# A nanobody against a BolA family transcriptional regulator

Let's begin with a tyrosine on one of the target's helices. Its ring offers a surface for packing, and its hydroxyl can form hydrogen bonds. It belongs to a BolA family transcriptional regulator, and our binder is a nanobody.

The target: MSMRERIQTALGALEPQHLEVLDESHMHSRGLETHFKAVVVSPLFAGLNAVKRHQKVYATLGELMGQFHALALHTYTPEEWAEQGAAPDSPTCRGGSKHDH

The starting nanobody: EVQLVESGGGLVQPGRSLTLSCAASGFTISGHITGWYRQAPGKQRELVAAIRLGYTHYADSVKGRFTISRDNAKNSIYLQMNSLRPEDTALYYCALLKELKWARYPELYDYWGQGTQVTVSS

The predicted pose of the binder on its target:
């Protein structure tokens, strides 16, 4: 099982409505399976600020956090995600909370 | 200008303790990954401990003996080193990454202190 698949499987515990895990290692000099990005859309993020959402992701990954070099996170509630899908025809940009790390 | 200044190194006997401090200026470290790295003669720089948003990670060689902490009000991170061994002898560096992500490999970090020497010798 690849590291990407291991991360994706572990994040299933967040009951995501949408989950995308990308291996970005090709953009770095350290070789394969070292750098990842995750987009996590979960109802379990409701009422949590970005800090709390990232803490929950780190806790969910547990020991996996020591097995890759880097992880960038983008976390959404389903409501926030639906607004992103509705936004392409809108002149209004929503500020703030969508820039998770 | 972002500056990281380490302190607290020294010569100690095996089994003793030291606390390292790293004071950051010119940048607010809250929310960013910060950590301690060390380099012994003839070895590559290695992660000792990292902290972001309350999550900590330790190298296996120091787990249970060392504790990283952060004081956001003082814009500082610390390394409590207990039960020191001769193999802990190294130059210890504080490091910071501006990008808001988890990272544990030294080439990913943007800013480094000059280091503080820890020597454990009987």
């Amino acid at each position: 099982m690849s590291m990407r698949e291991r991360i994706q499987t572990a994040l299933g515990a967040l009951e995501p409505q949408h989950l995308e895990v990308l291996d970005e290692s090709h953009m770095h000099s350290r070789g394969l399976e070292t750098h990842f990005k995750a987009v996590v859309v979960s109802p379990l993020f409701a009422g949590l600020n970005a800090v709390k959402r990232h803490q929950k992701v780190y806790a969910t990954l547990g020991e996996l956090m020591g097995q890759f070099h880097a992880l960038a996170l983008h976390t959404y509630t389903p409501e926030e995600w639906a607004e992103q899908g509705a936004a392409p025809d809108s002149p209004t940009c929503r500020g703030g909370s969508k820039h998770d790390h | 200008e972002v500056q990281l200044v380490e302190s607290g190194g020294g010569l100690v006997q095996p089994g003793r303790s030291l606390t390292l401090s790293c004071a950051a200026s010119g940048f607010t470290i809250s929310g960013h990954i910060t950590g301690w790295y060390r380099q012994a003669p003839g070895k590559q720089r290695e992660l000792v401990a990292a902290i972001r948003l309350g999550y900590t990670h330790y190298a296996d060689s120091v787990k249970g003996r060392f504790t990283i902490s952060r004081d956001n009000a003082k814009n500082s991170i610390y390394l409590q080193m207990n039960s020191l061994r001769p193999e802990d002898t190294a130059l210890y560096y504080c490091a910071l990454l501006k990008e808001l992500k988890w990272a544990r490999y030294p080439e990913l970090y943007d800013y480094w202190g000059q280091g503080t020497q820890v020597t454990v010798s009987s």

Every structure and binding outcome here is a computed prediction, with no laboratory measurement behind it. Numbering is sequential along each chain and follows no antibody scheme. Each candidate carries mutations in the nanobody and is compared with the running best.

## p.Leu100Ile and p.Leu108Val

The starting design has no reliable placement on the target, so these CDR3 leucines have no assignable contacts. The candidate underperforms in silico, and we keep the start. It too lacks a dependable placement, leaving the loss unexplained.

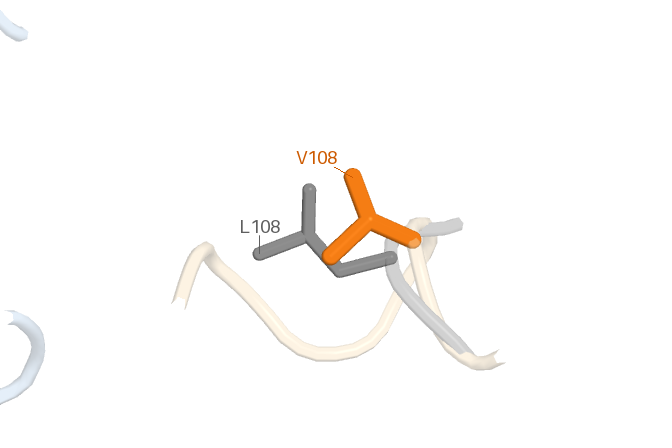
Here p.Leu108Val appears with the old binder overlaid on the new pose, the old side chain gray and the new orange; target residues, blue elsewhere, are too distant to draw. These views use one predicted model apiece and draw its polar contacts as dashes; the discussion ignores those that don't recur across predictions.

## p.Tyr55Phe

This CDR2 mutation removes the hydroxyl from a tyrosine whose partners are likewise unknown. We get a predicted gain and a new running best. A credible complex emerges, with Phe55 against the target's helical Tyr58 and Met65. That nonpolar patch may prefer a ring with no hydroxyl to bury.

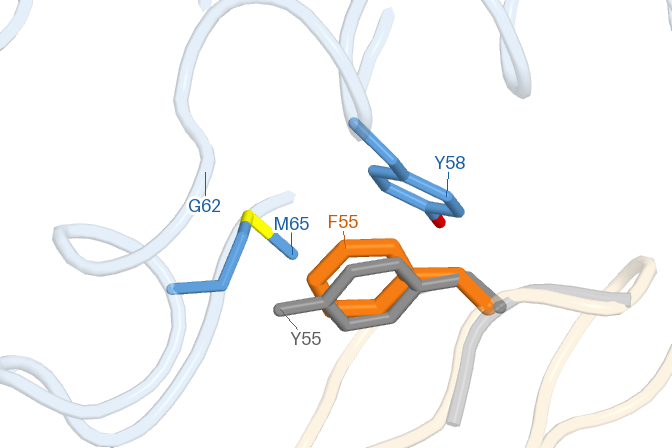
We see p.Tyr55Phe beside target Tyr58, Gly62 and Met65.

## p.Arg104Tyr and p.Tyr105Gln

In CDR3, Arg104 hydrogen-bonds to the backbone of target Gly66 and Phe68 and pairs its main chain with target His69, which Tyr105 also touches. The predicted loss is large, and the complex becomes uncertain. A bulky ring at 104 may fit this loop poorly, though either mutation could be responsible.

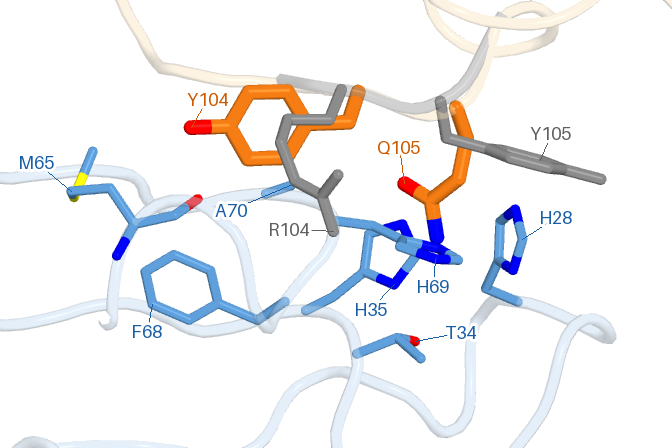
Overlaid on the earlier pose, p.Arg104Tyr and p.Tyr105Gln appear with target Met65, Phe68 and His69.

## p.Arg52Thr and p.Arg104Ile

Arg52, in CDR2, lies against target Tyr58 and hydrogen-bonds to it and to target His54, while Arg104 holds the target's backbone. This pair underperforms in silico.

Thr52 still touches target Tyr58, and Ile104 rests on target His69, keeping the main-chain pairing. The nanobody's Leu100 and Trp102 gain contacts, while its Leu53 and Phe55 lose some packing. Both arginines' side-chain hydrogen bonds disappear, plausibly contributing to the loss.

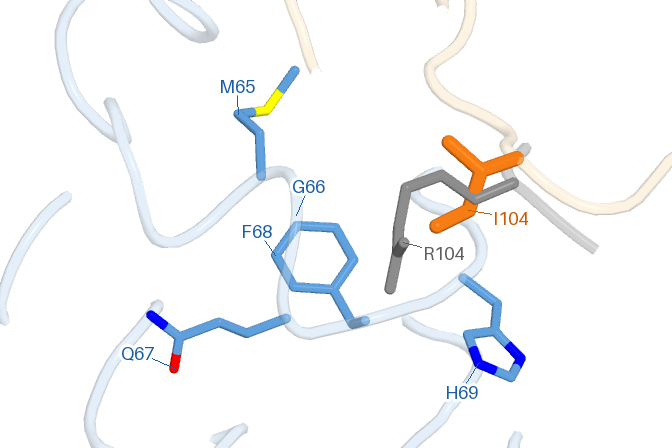
Target Met65, Gly66, Phe68 and His69 accompany p.Arg104Ile.

## p.Leu53Phe

Leu53, in CDR2, nestles against target Val51 and His54, with a backbone hydrogen bond to target Gln55. The prediction is essentially unchanged, so leucine stays. Phenylalanine makes the same contacts, suggesting that this helix accepts a ring without rewarding it.

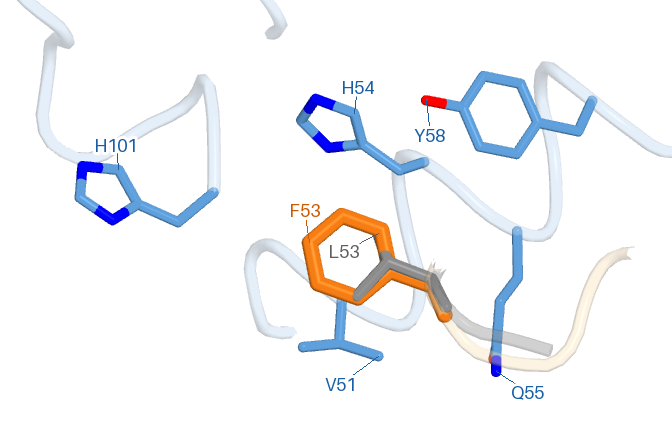
This is p.Leu53Phe with target Val51, His54, Gln55 and Tyr58.

## p.Leu53Gly and p.Phe55His

Leu53 covers target Val51 and His54, and Phe55 covers target Tyr58 and Met65. Replacing both brings a large predicted loss, with no trustworthy pose. Glycine has no side chain and histidine is more polar than phenylalanine, so hydrophobic packing probably suffers.

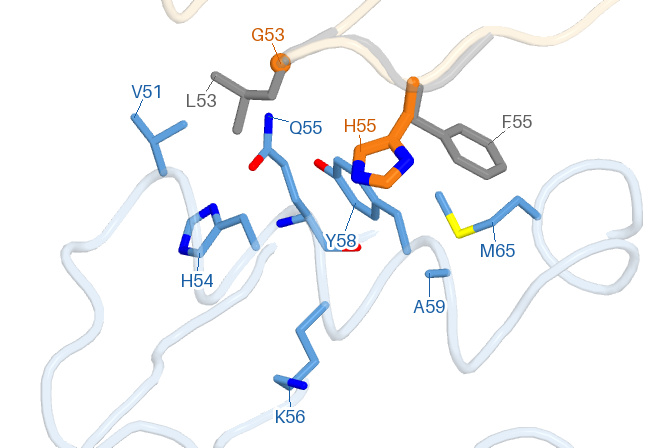
On the earlier pose, p.Leu53Gly and p.Phe55His are overlaid near target Val51, His54, Tyr58 and Met65.

## p.Leu53Glu and p.Leu108Met

Leu53 sits on target Val51 and His54, whereas Leu108 only grazes target His35, His69 and Ala70. The candidate underperforms badly in silico and cannot be placed reliably. A charge beside the target's valine is a likely cost, although methionine's part is not isolated.

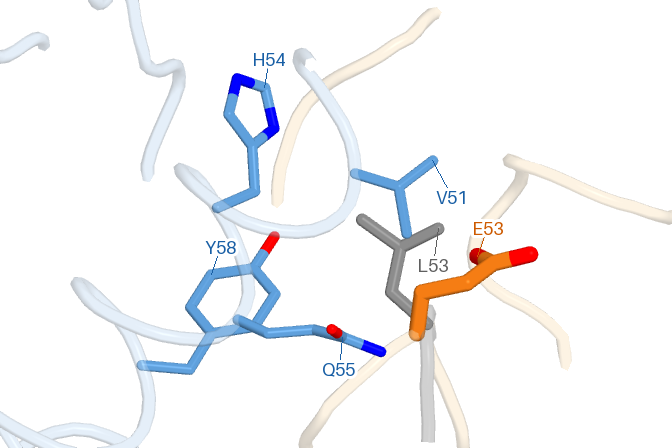
Superimposed on the earlier pose, p.Leu53Glu appears with target Val51, His54 and Gln55.

## p.Arg52Gly and p.Tyr105His

Arg52 bonds to target His54 and Tyr58, and Tyr105 leans on target His69. A large predicted loss follows, leaving no convincing complex. Glycine gives up the arginine's bonds and may loosen CDR2, and the smaller ring at 105 could also matter.

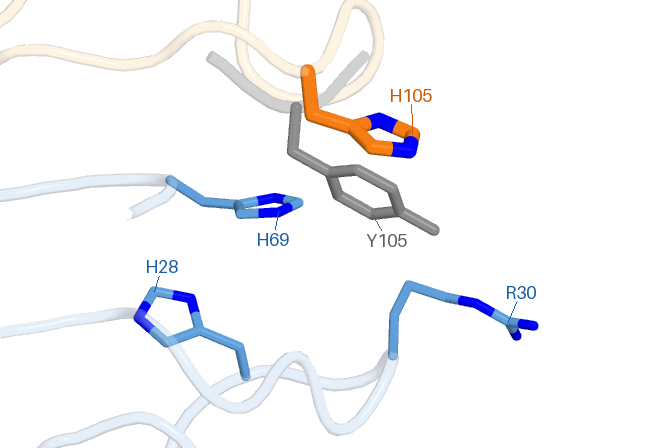
Target His28, Arg30 and His69 are drawn around p.Tyr105His.

## p.Leu53Ser and p.Phe55Glu

We return to the pair covering target Val51, His54, Tyr58 and Met65. In silico, this candidate falls far below the running best, and its position is unresolved. Serine and glutamate both favor water, so they presumably make poor partners for this largely nonpolar surface.

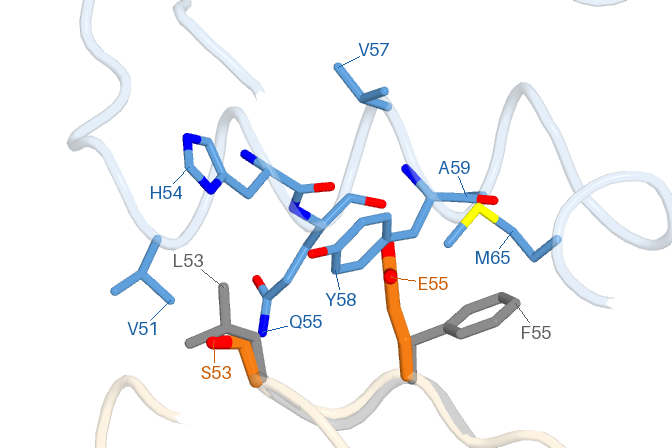
Here p.Leu53Ser and p.Phe55Glu are laid over the earlier pose, with target Val51, His54, Tyr58 and Met65.

## p.Arg104Asn and p.Tyr105Arg

Arg104 reaches the backbone of target Gly66 and Phe68, while Tyr105 meets target His69. The result is a large predicted gain, and both mutations join Phe55 in the running best.

Asn104 hydrogen-bonds to the backbone of target Met65 and Phe68 and keeps the main-chain pairing with target His69. Both new side chains rest against that histidine. A shorter residue at 104 may fit the loop more snugly, but the credit belongs to the pair.

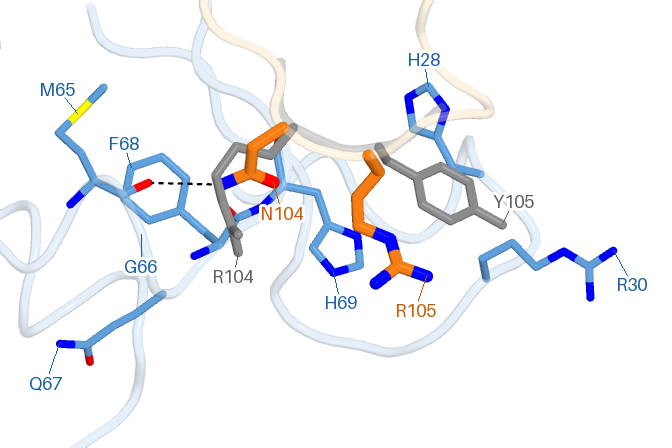
We see p.Arg104Asn and p.Tyr105Arg with target Met65, Gly66, Phe68 and His69.

## p.Phe55Ser and p.His57Leu

In CDR2, Phe55 contacts target Tyr58 and Met65, and His57 lies over target Gly66. This combination underperforms heavily in silico. No dependable pose remains, perhaps because serine cannot fill the ring's space, though leucine may contribute too.

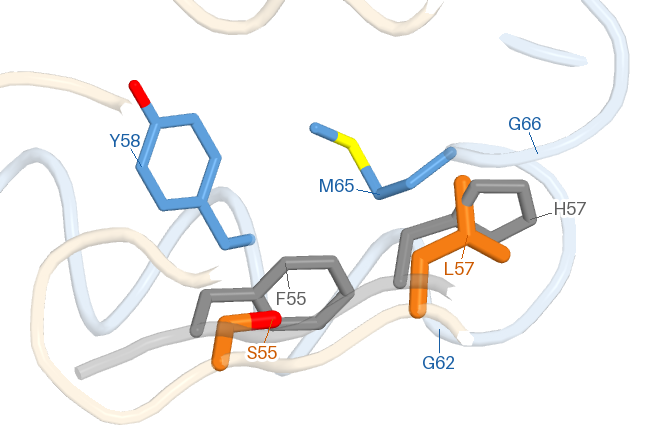
Target Tyr58, Gly62, Met65 and Gly66 appear with p.Phe55Ser and p.His57Leu.

## p.Arg52Gln and p.Asn104Ser

Arg52 now bonds to target Tyr58, and Asn104 to the backbone of target Met65 and Phe68. The predicted loss is large, and the placement turns doubtful. Both replacements can form hydrogen bonds, but they may be too short to preserve the same contacts.

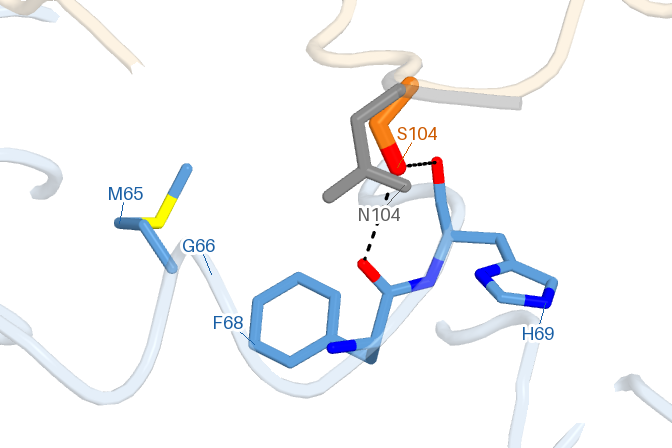
This view shows p.Asn104Ser with target Met65, Gly66, Phe68 and His69.

## p.Leu53Trp and p.Arg105Thr

Leu53 touches target Val51 and His54, and Arg105 touches target His69. The candidate underperforms in silico. Both new residues keep the same partners, so the contacts do not explain the loss.

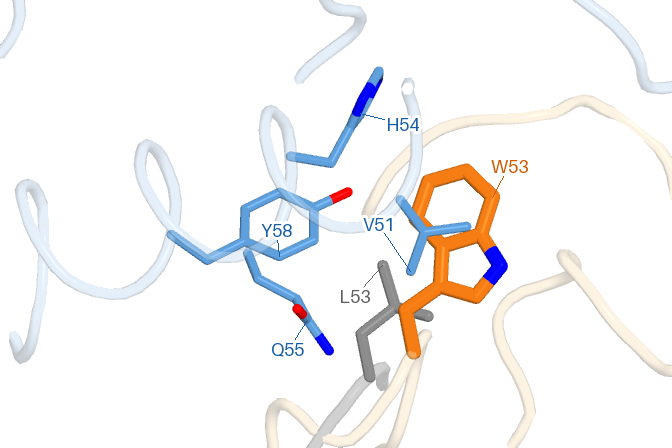
Here is p.Leu53Trp beside target Val51, His54, Gln55 and Tyr58.

## p.Arg52Ile and p.Trp102Lys

Arg52 and CDR3's Trp102 both press on target Tyr58. The tryptophan also contacts target Met65 and pairs backbones with the target's strand residue Leu71. We see a large predicted loss and no credible complex. Isoleucine's side chain cannot hydrogen-bond, and lysine replaces a broad ring with a charge, so either could be costly.

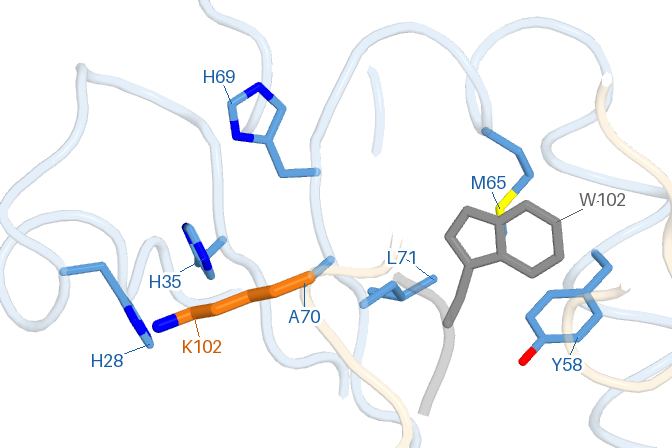
Overlaid on the earlier pose, p.Trp102Lys appears with target Tyr58, Met65 and Leu71.

## p.Arg52Glu and p.Leu53Gln

These neighbors engage one target helix, at its Val51, His54, Gln55 and Tyr58. The candidate underperforms by a wide margin in silico, with no settled orientation. Charge reversal at 52 and added polarity at 53 may each disturb that fit.

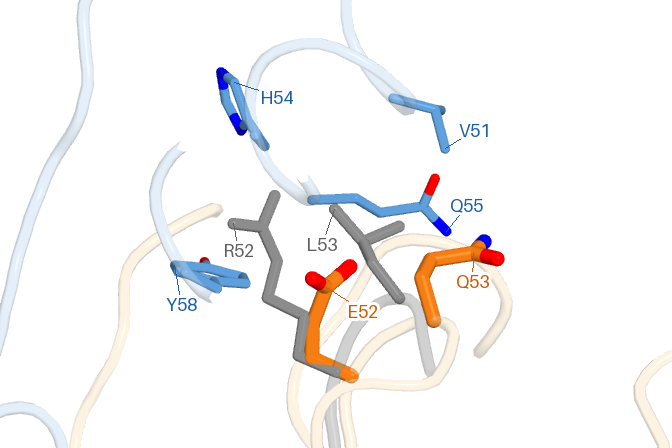
Target Val51, His54, Gln55 and Tyr58 accompany p.Arg52Glu and p.Leu53Gln, superimposed on the earlier pose.

## p.Lys101Tyr and p.Asn104Ile

In CDR3, Lys101 touches target Ala72, while Asn104 bonds to the backbone of target Met65, Phe68 and His69. This candidate outperforms the running best in silico and takes its place.

Tyr101 spans target Ala70 and Ala72. Ile104 fits against target Gly66, Phe68 and His69, retaining the main-chain bond, and Phe55 now reaches target Gly62 as well. Added packing may outweigh the asparagine's lost bonds. Ile104 also appears in the losing pair with Thr52, so we cannot credit it alone.

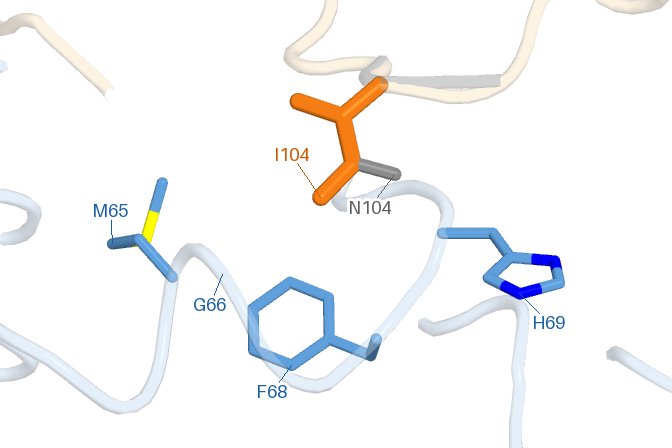
We see p.Asn104Ile among target Met65, Gly66, Phe68 and His69.

## What this target wants from a binder

The best design carries p.Tyr55Phe, p.Lys101Tyr, p.Arg104Ile and p.Tyr105Arg. It far outperforms the start in silico, with a confidently modelled interface.

Its sequence: EVQLVESGGGLVQPGRSLTLSCAASGFTISGHITGWYRQAPGKQRELVAAIRLGFTHYADSVKGRFTISRDNAKNSIYLQMNSLRPEDTALYYCALLKELYWAIRPELYDYWGQGTQVTVSS

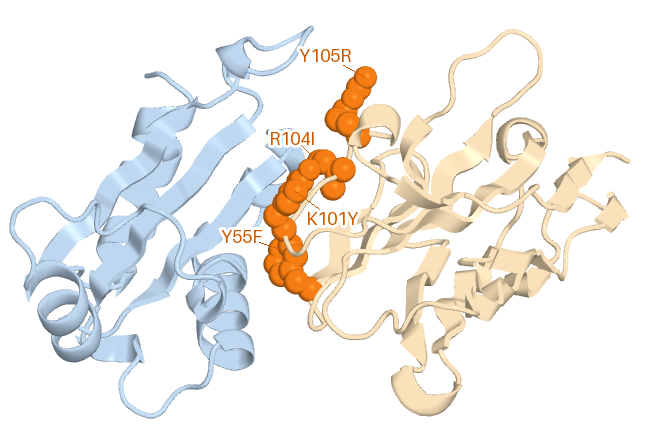
The whole complex shows the target in pale blue, the nanobody in pale orange and the side chains changed from the start as orange spheres.

Along the target's helices, the predictions favor hydrophobic side chains: leucine or phenylalanine at nanobody position 53 for target Val51 and His54, and Phe55 and Trp102 for target Tyr58 and Met65. The nanobody's Arg52 hydrogen-bonds to that tyrosine, its His57 covers target Gly66, and its framework Lys63 forms a salt bridge with target Glu63.

Along the loop and strand, they favor backbone pairing from nanobody positions 102 and 104 to target Leu71 and His69. The favored combinations have a medium-sized isoleucine or asparagine at 104, Arg105 and Leu108 against target His69 and, in the best, Tyr101 over the target's alanines.

The predictions disfavor tiny, polar or charged residues at nanobody positions 53 and 55, and replacement of Arg52 or Trp102. Those warnings rest on paired mutations, and the only gain isolated to one mutation is phenylalanine over tyrosine at 55.